Nanobody substitutions against an SbsA Ig-like domain

The target is an SbsA Ig-like domain-containing protein from Chloroflexota, possibly just one domain of it.

Target sequence: MARNQVTPTSGLSTSENSETATFTVALATVPEFAVDVAITSLDVTEGLVRIPSGTSASSLTLSFAADISALTPQTVVVAGQSYDVGTEPAGTVYTVQVGSVSSSDTGYAAIDPDNIVATNLDFP

Starting nanobody: EVQLQASGGGFVQPGGSLRLSCAASGYTLKYMSVGWFRQAPGKEREFVSAIGFKGDGSTYYADSVKGRFTISRDNSKNTVYLQMNSLRAEDTATYYCAPISERRLGNENVKPKYWGQGTQVTVSS

This is the structural model for those sequences.
């Protein structure tokens, strides 16, 4: 069955002191066509996304070829942000969305987005 | 870090109107709360207005501008606007927009860390 394998989907901690968290995305099956998966921060003031060697942005795209390499997890870094002065002892919860999916593979193109829950902590 | 650029300032007579724009390059404002601030010569920057992104987008205004200024969001243009009507001499300032945390929308004492360039608004005869 066509699906993204996202690990983990909760418990990610970032911080206003630029501490990061990671999750991985893989396809559960080899697709018939290349699959592009969008990764989007749904609260840009709390967190941004990047690949490990890249620059942080509000969104990025992971590309999976139509072969067995699609089963190999790709890493996304979630980087905590700080845009104003203040303290929040419990941190601020925000979402990173995995999806939409763009592909000629009709199974993968039909996948609903997954949500990743992160907490952006004050300075540790 | 995201820096937002304010534009649309100018010279206007008392009672006039201006619309300011707030834009970001490379970042979507759809998932960002935005605040407007202003600074007159010799004064501290002060809060003017803020707009959230969750739900219908809550709006907040300083008492000095309520009923005269309207903040709005157009996600199709990736822009936040500040419509300023019934302008007064005391509205003369450099206006800035900045990202703020959603949880601080109603807090007029919010202190953004990152500032882009502002736009000058001058209200005089």

The site consists mostly of loops. Target Thr40 to Val44, Leu48 and Ala57 face the binder's CDR1, while the stretch from target Ser82 to Glu88 faces CDR3. Numbering is sequential along each chain, not an antibody scheme.

All structures and binding effects here are computed estimates that would need experimental confirmation. Substitutions are always in the binder, and each mutant is compared with the parent, the best design so far.

1. Tyr31Leu + Arg104Lys. In CDR1, Tyr31 rests on target Thr40 and Leu42 and pairs its backbone with Val44. In CDR3, Arg104 lies against target Gly86 and forms a salt bridge with Asp84. For this mutant, binding probably deteriorates sharply. No reliable pose emerges. Lysine keeps the charge, so the loss may reflect the missing aromatic ring, the missing guanidinium group, or both.

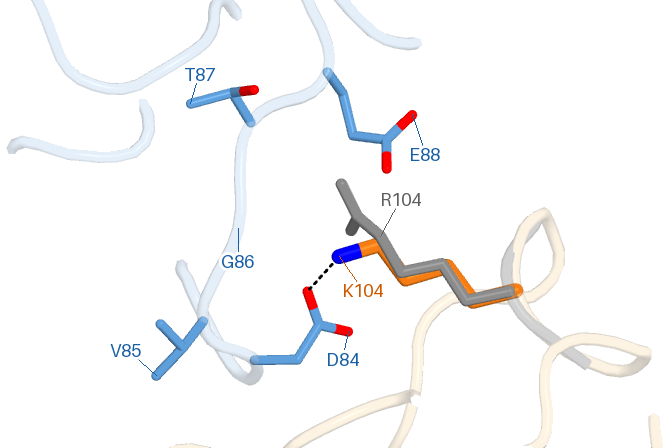
Arg104Lys near target Asp84 to Glu88, with the old side chain gray, the new one orange and target residues blue. Each close-up shows one of several predicted models, with close polar atoms joined by dashes; the description keeps to bonds found in a majority of the models.

2. Tyr27Leu + Tyr114Gln. Tyr27 in CDR1 contacts target Leu48 and Ala57, and Tyr114 in CDR3 leans on target Tyr83. With these substitutions, binding is expected to stay level with the parent, which is retained. Leu27 only grazes target Ser58 and Gln114 makes no lasting contact, while Arg104 picks up target Val85. Neither tyrosine appears essential.

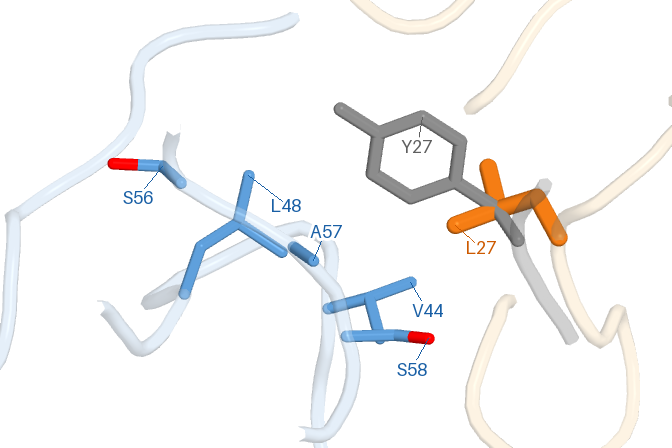
Tyr27Leu near target Leu48, Ala57 and Ser58.

3. Tyr31Phe + Phe53Trp + Ser101Arg. Tyr31 covers target Thr40 and Leu42, Phe53 in CDR2 touches target Asp43, and Ser101 in CDR3 hydrogen-bonds to target Asp84. This mutant is dropped, with weaker predicted binding. Its placement is uncertain, so the lost Tyr31 hydroxyl cannot be separated from the added bulk at 53 and 101.

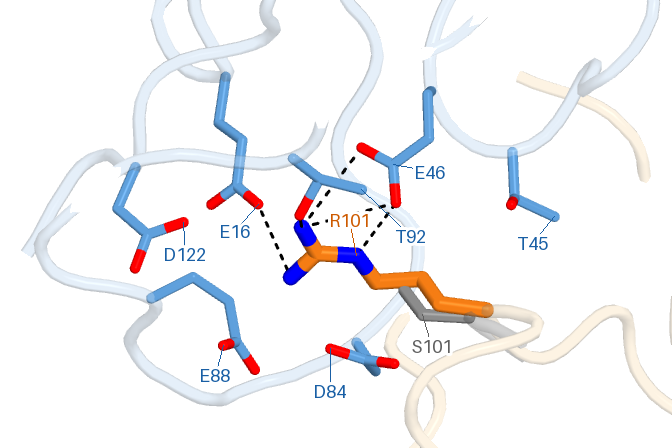
Ser101Arg near target Glu16, Glu46 and Asp84.

4. Gly26Ala + Tyr31Leu + Pro112Gly. Gly26 in CDR1 skims target Ser58, Tyr31 sits on target Leu42, and Pro112 in CDR3 brushes target Tyr83 and Asp84. Binding probably deteriorates greatly. No dependable pose is found. Leu31 recurs from mutant 1, which makes it a suspect, though removing a glycine and a proline could also reshape the loops.

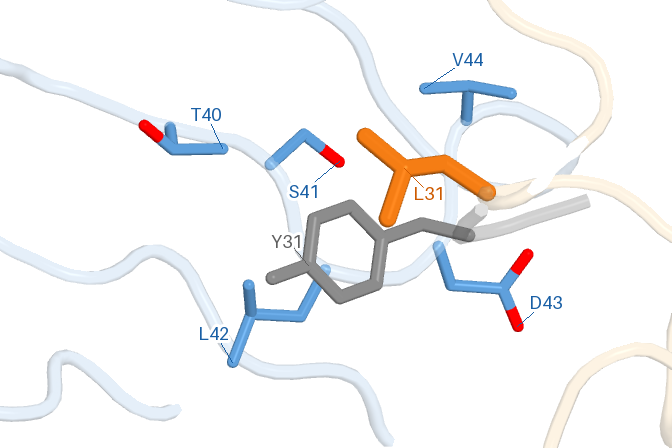
Tyr31Leu near target Thr40 to Val44.

5. Pro99Leu + Lys113Tyr. In CDR3, Pro99 presses on target Tyr83. Lys113 runs along target Ser82 to Val85, hydrogen-bonding to Ser82 and pairing backbones with Tyr83. Binding is expected to fall far below the parent's. The complex cannot be modelled with confidence. These positions lie at opposite ends of CDR3, so changing them may disturb its alignment with the target.

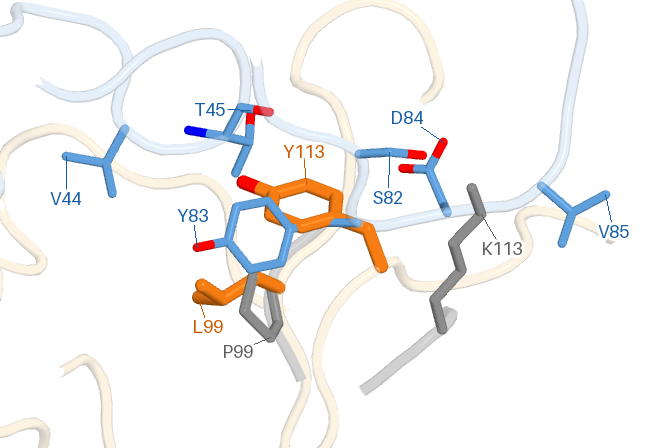
Lys113Tyr and Pro99Leu near target Ser82 to Val85, with the mutant laid onto the parent's pose.

6. Pro99Met + Lys113Met. The same binder pair, both touching target Tyr83, changes to methionine. This mutant is dropped, as it is predicted to bind much more weakly. Again no pose is convincing. Methionine approximates lysine's shape, which suggests that the lysine's amine, the proline's rigidity or both matter.

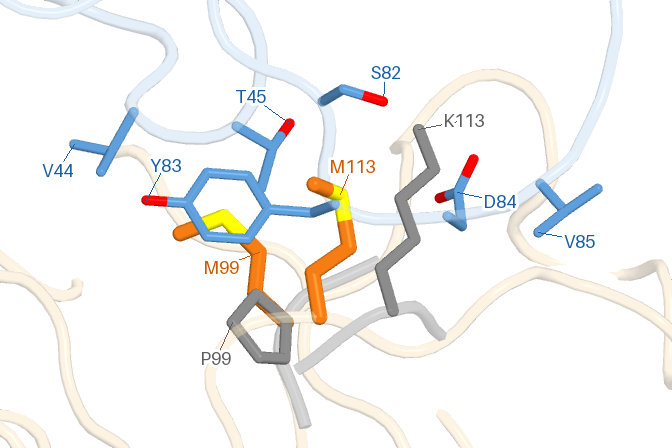
Lys113Met and Pro99Met near target Ser82 to Val85, superimposed on the parent's pose.

7. Tyr31Ala + Glu102Val + Arg104Tyr. Tyr31 contacts target Thr40 and Leu42, Glu102 in CDR3 just reaches target Thr45, and Arg104 pairs with target Asp84. Binding probably deteriorates. No trustworthy pose results. Alanine offers little packing surface and tyrosine cannot make a salt bridge, so either could contribute.

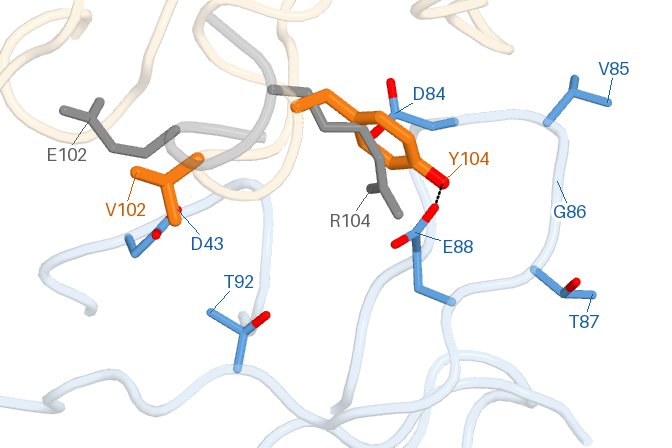
Arg104Tyr and Glu102Val near target Asp43 and Asp84 to Glu88.

8. Thr28Leu + Tyr31Trp. Thr28 in CDR1 lightly touches target Val44 and Ser58, while Tyr31 lies on target Thr40 and Leu42. Binding is expected to decrease relative to the parent. The pose is unresolved. An aromatic ring at 31 may not be sufficient, although Leu28 could equally be responsible.

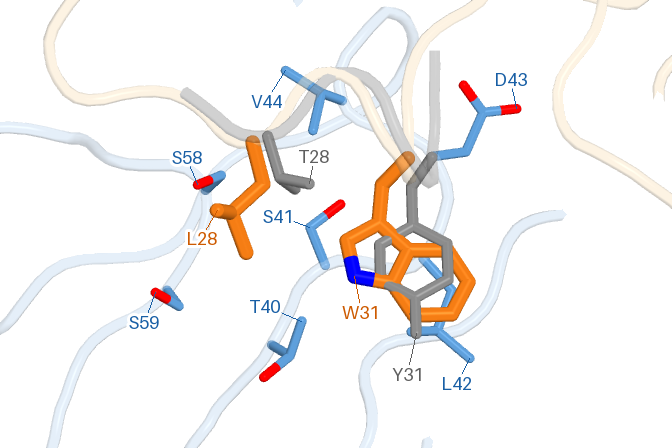
Tyr31Trp and Thr28Leu near target Thr40 to Val44 and Ser58.

9. Tyr31Ser + Phe53Lys. These binder rings cover neighboring target residues, Tyr31 on Thr40 and Leu42 and Phe53 on Asp43. The mutant is dropped for poorer predicted binding. It has no well-defined pose. Lysine could in principle pair with target Asp43, but any such benefit apparently fails to offset losing both rings.

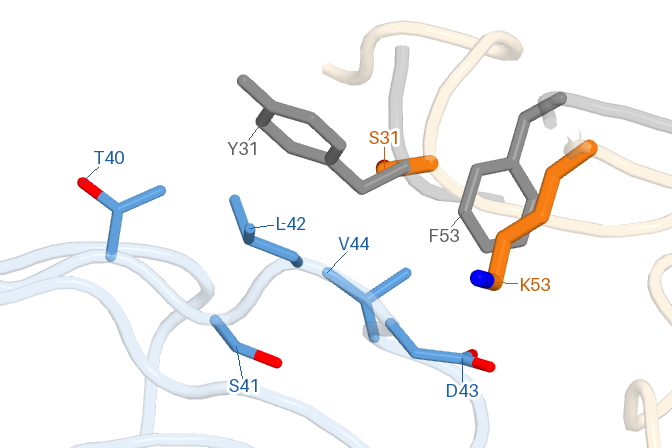
Tyr31Ser and Phe53Lys near target Thr40 to Val44.

10. Ser101Lys + Pro112Val. Ser101 hydrogen-bonds to target Asp84 through side chain and backbone, and Pro112 is marginal to target Tyr83 and Asp84. Binding probably improves, and this mutant becomes the parent. Lys101 forms salt bridges with target Glu16 and Glu46, hydrogen-bonds to the Thr45 backbone and lies against Asp84. Val112 remains peripheral. Arg103 gains a salt bridge with target Glu88, while Arg104 leaves Gly86 and Tyr114 loosens from Tyr83. A long cationic side chain reaching an acidic cluster is the likely explanation, though it is not isolated.

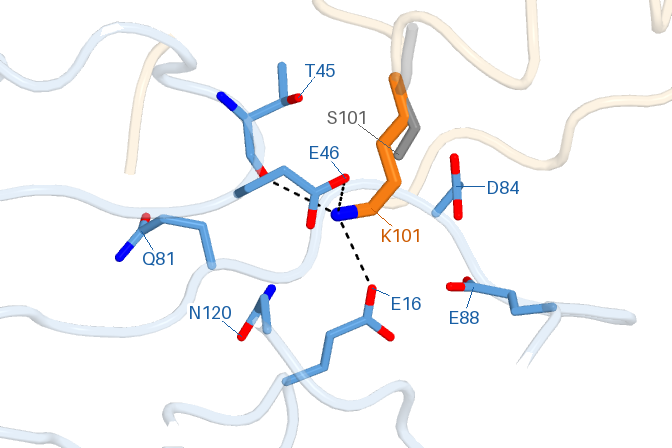
Ser101Lys near target Glu16, Thr45, Glu46 and Asp84.

11. Phe53Asn + Lys101Ser + Arg103Lys. Phe53 touches target Asp43 and Lys101 bridges target Glu16 and Glu46. Arg103 pairs with target Glu88 and Asp122 and hydrogen-bonds to Thr92. Binding is expected to decrease relative to the parent. Asn53 bonds to the target Leu42 backbone, and Ser101 to target Glu46 and Asp84. Lys103 keeps the links to Thr92 and Asp122 but only packs against Glu88. Although Arg104 now pairs with target Asp122, Glu102 sits near the like-charged target Asp43. The lost salt bridges plausibly outweigh the new bonds.

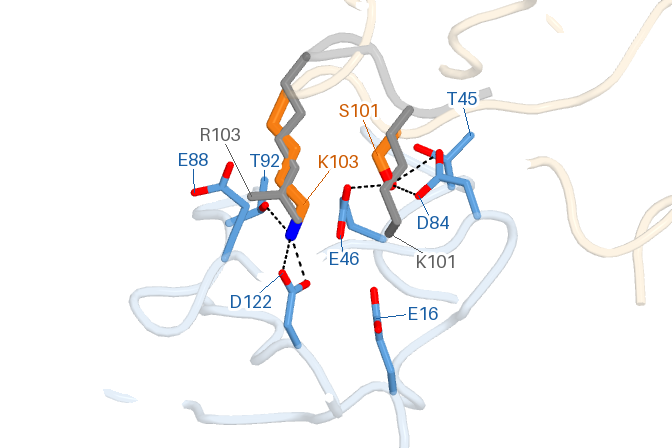
Lys101Ser and Arg103Lys near target Glu16, Glu46, Glu88 and Asp122.

12. Tyr27Gln + Pro99Thr + Tyr114Glu. In this parent, Tyr27 contacts target Leu48, Ala57 and Ser58 and bonds to the Ser56 backbone. Pro99 rests on target Tyr83, and Tyr114 grazes Ser82 and Tyr83. The mutant is dropped, with far weaker predicted binding. No credible pose appears. Since mutant 2 tolerates changes at 27 and 114, suspicion falls on losing Pro99 or adding negative charge near an acidic target.

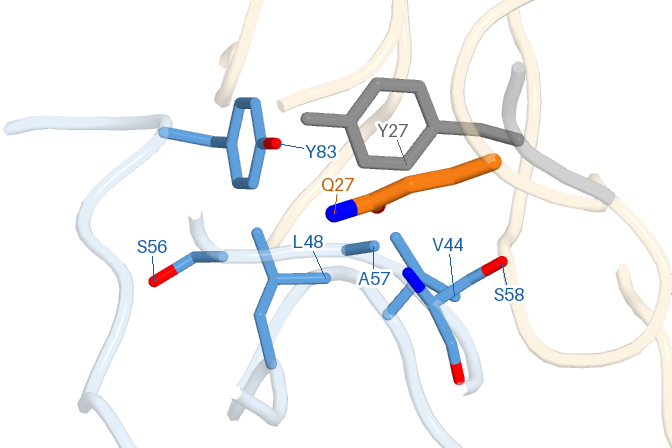
Tyr27Gln near target Leu48 and Ser56 to Ser58, overlaid on the parent's pose.

13. Tyr27Met + Tyr114Ser. Tyr27 spans target Leu48 and Ser56 to Ser58, while Tyr114 hardly reaches target Ser82 and Tyr83. Binding probably persists unchanged, and the parent stays. Met27 packs against target Val44, Leu48 and Ser58, and Ser114 has no steady partner. Binder Val2 loses its backbone bond to target Tyr83. Methionine seems an adequate stand-in for the ring at 27.

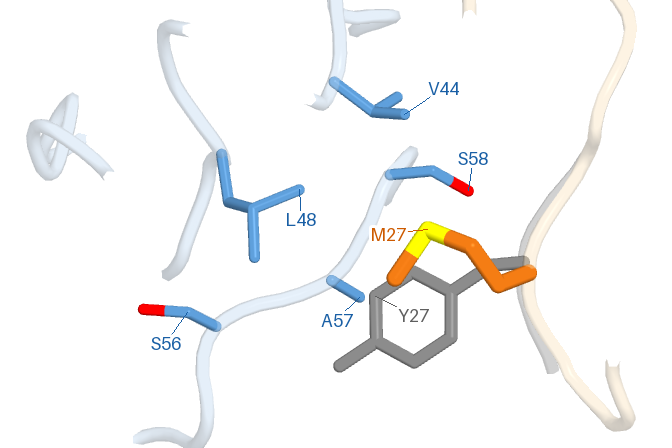
Tyr27Met near target Val44, Leu48 and Ser58.

14. Tyr27Ala + Tyr31Ile. Tyr27 lies by target Leu48 and Ser58, and Tyr31 by target Thr40 and Leu42. Binding is expected to decrease steeply relative to the parent. The pose becomes unreliable. Every mutant lacking Tyr31 has scored below its parent, which implicates Ile31, but alanine may also be too small at 27.

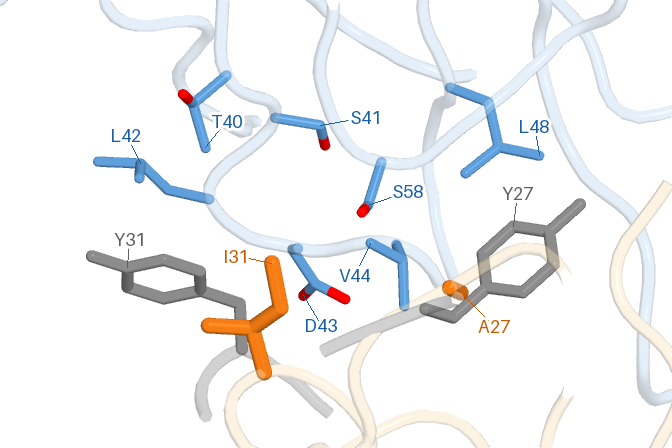
Tyr31Ile and Tyr27Ala near target Thr40 to Val44, Leu48 and Ser58.

15. Lys101Ile + Arg104Thr. Lys101 pairs with target Glu16 and Glu46, and Arg104 here pairs with target Asp84 and Glu88. This mutant is dropped, as predicted binding is much worse. No firm pose remains. Short, neutral side chains presumably leave these carboxylates without partners.

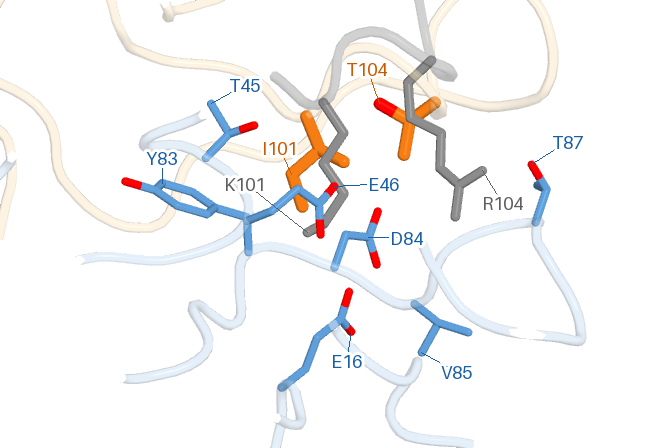
Lys101Ile and Arg104Thr near target Glu16, Glu46 and Asp84.

16. Phe53Leu + Arg104Tyr. Phe53 lies against target Asp43, and Arg104 engages target Asp84 and Glu88. Binding probably deteriorates severely. The binder cannot be placed reliably. Lys101 is still present, so it apparently cannot compensate for losing the arginine and the ring together.

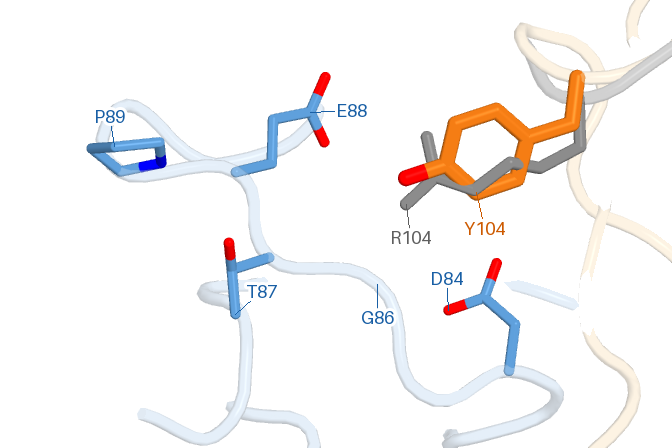
Arg104Tyr near target Asp84, Gly86 and Glu88.

17. Tyr27Asn + Ile100Leu + Tyr114Arg. Tyr27 contacts target Leu48 and Ser56 to Ser58. Ile100 in CDR3 skims target Thr45, and Tyr114 skims target Ser82 and Tyr83. Binding is expected to increase greatly, and this mutant becomes the parent. Asn27 hydrogen-bonds to the side chain and backbone of target Ser58, which the Thr28 backbone now also engages. Arg114 bonds to the target Ser82 backbone, while Leu100 stays marginal. In the framework, Val2 shifts its packing from target Tyr83 to Leu48, and Glu1 settles on Tyr83. Lys113 stops packing against Ser82 but keeps its hydrogen bond. The new polar contacts and added positive charge probably help, though no substitution can be credited alone.

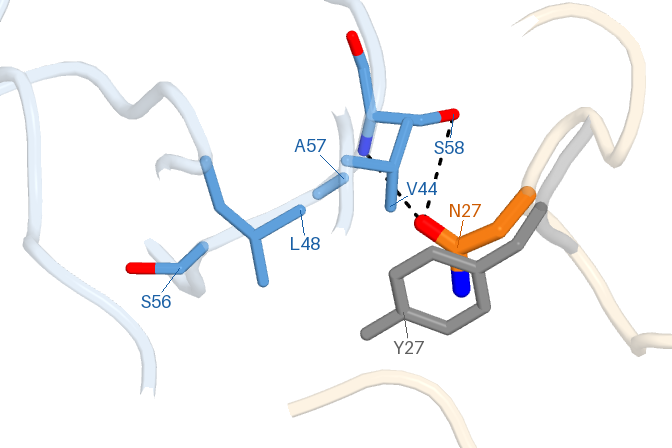
Tyr27Asn near target Leu48 and Ser56 to Ser58.

The best design is mutant 17, carrying Tyr27Asn + Ile100Leu + Ser101Lys + Pro112Val + Tyr114Arg. It is predicted to bind far better than the starting nanobody, with moderate confidence in the modelled interface.

Final nanobody: EVQLQASGGGFVQPGGSLRLSCAASGNTLKYMSVGWFRQAPGKEREFVSAIGFKGDGSTYYADSVKGRFTISRDNSKNTVYLQMNSLRAEDTATYYCAPLKERRLGNENVKVKRWGQGTQVTVSS

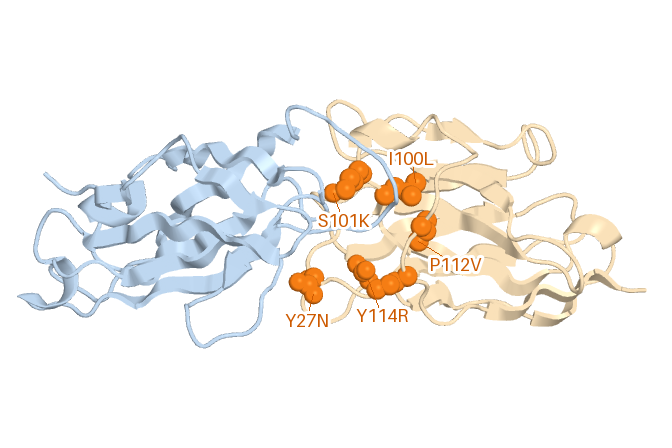
The whole final complex, with the target pale blue, the binder pale orange and side chains that differ from the start as orange spheres.

For this target, the predictions favor a cationic CDR3: Lys101 toward target Glu16 and Glu46, Arg103 toward Glu46, Glu88 and Thr92, and Arg104 toward Asp84. They favor keeping Pro99 against target Tyr83, along with the backbone pairing of binder Lys111 and Lys113 with target Val85 and Tyr83. Tyr31 and Phe53 are best left covering target Thr40 to Val44.

Binder positions 27 and 114 are more adaptable, and the best predicted combination has a short amide facing target Ser58 and an arginine reaching Ser82. The predictions argue against removing positive charge from CDR3 or replacing Tyr31, Phe53, Pro99 or Arg104, even with similar residues. Because every mutant combines substitutions, each preference for a single position remains an inference.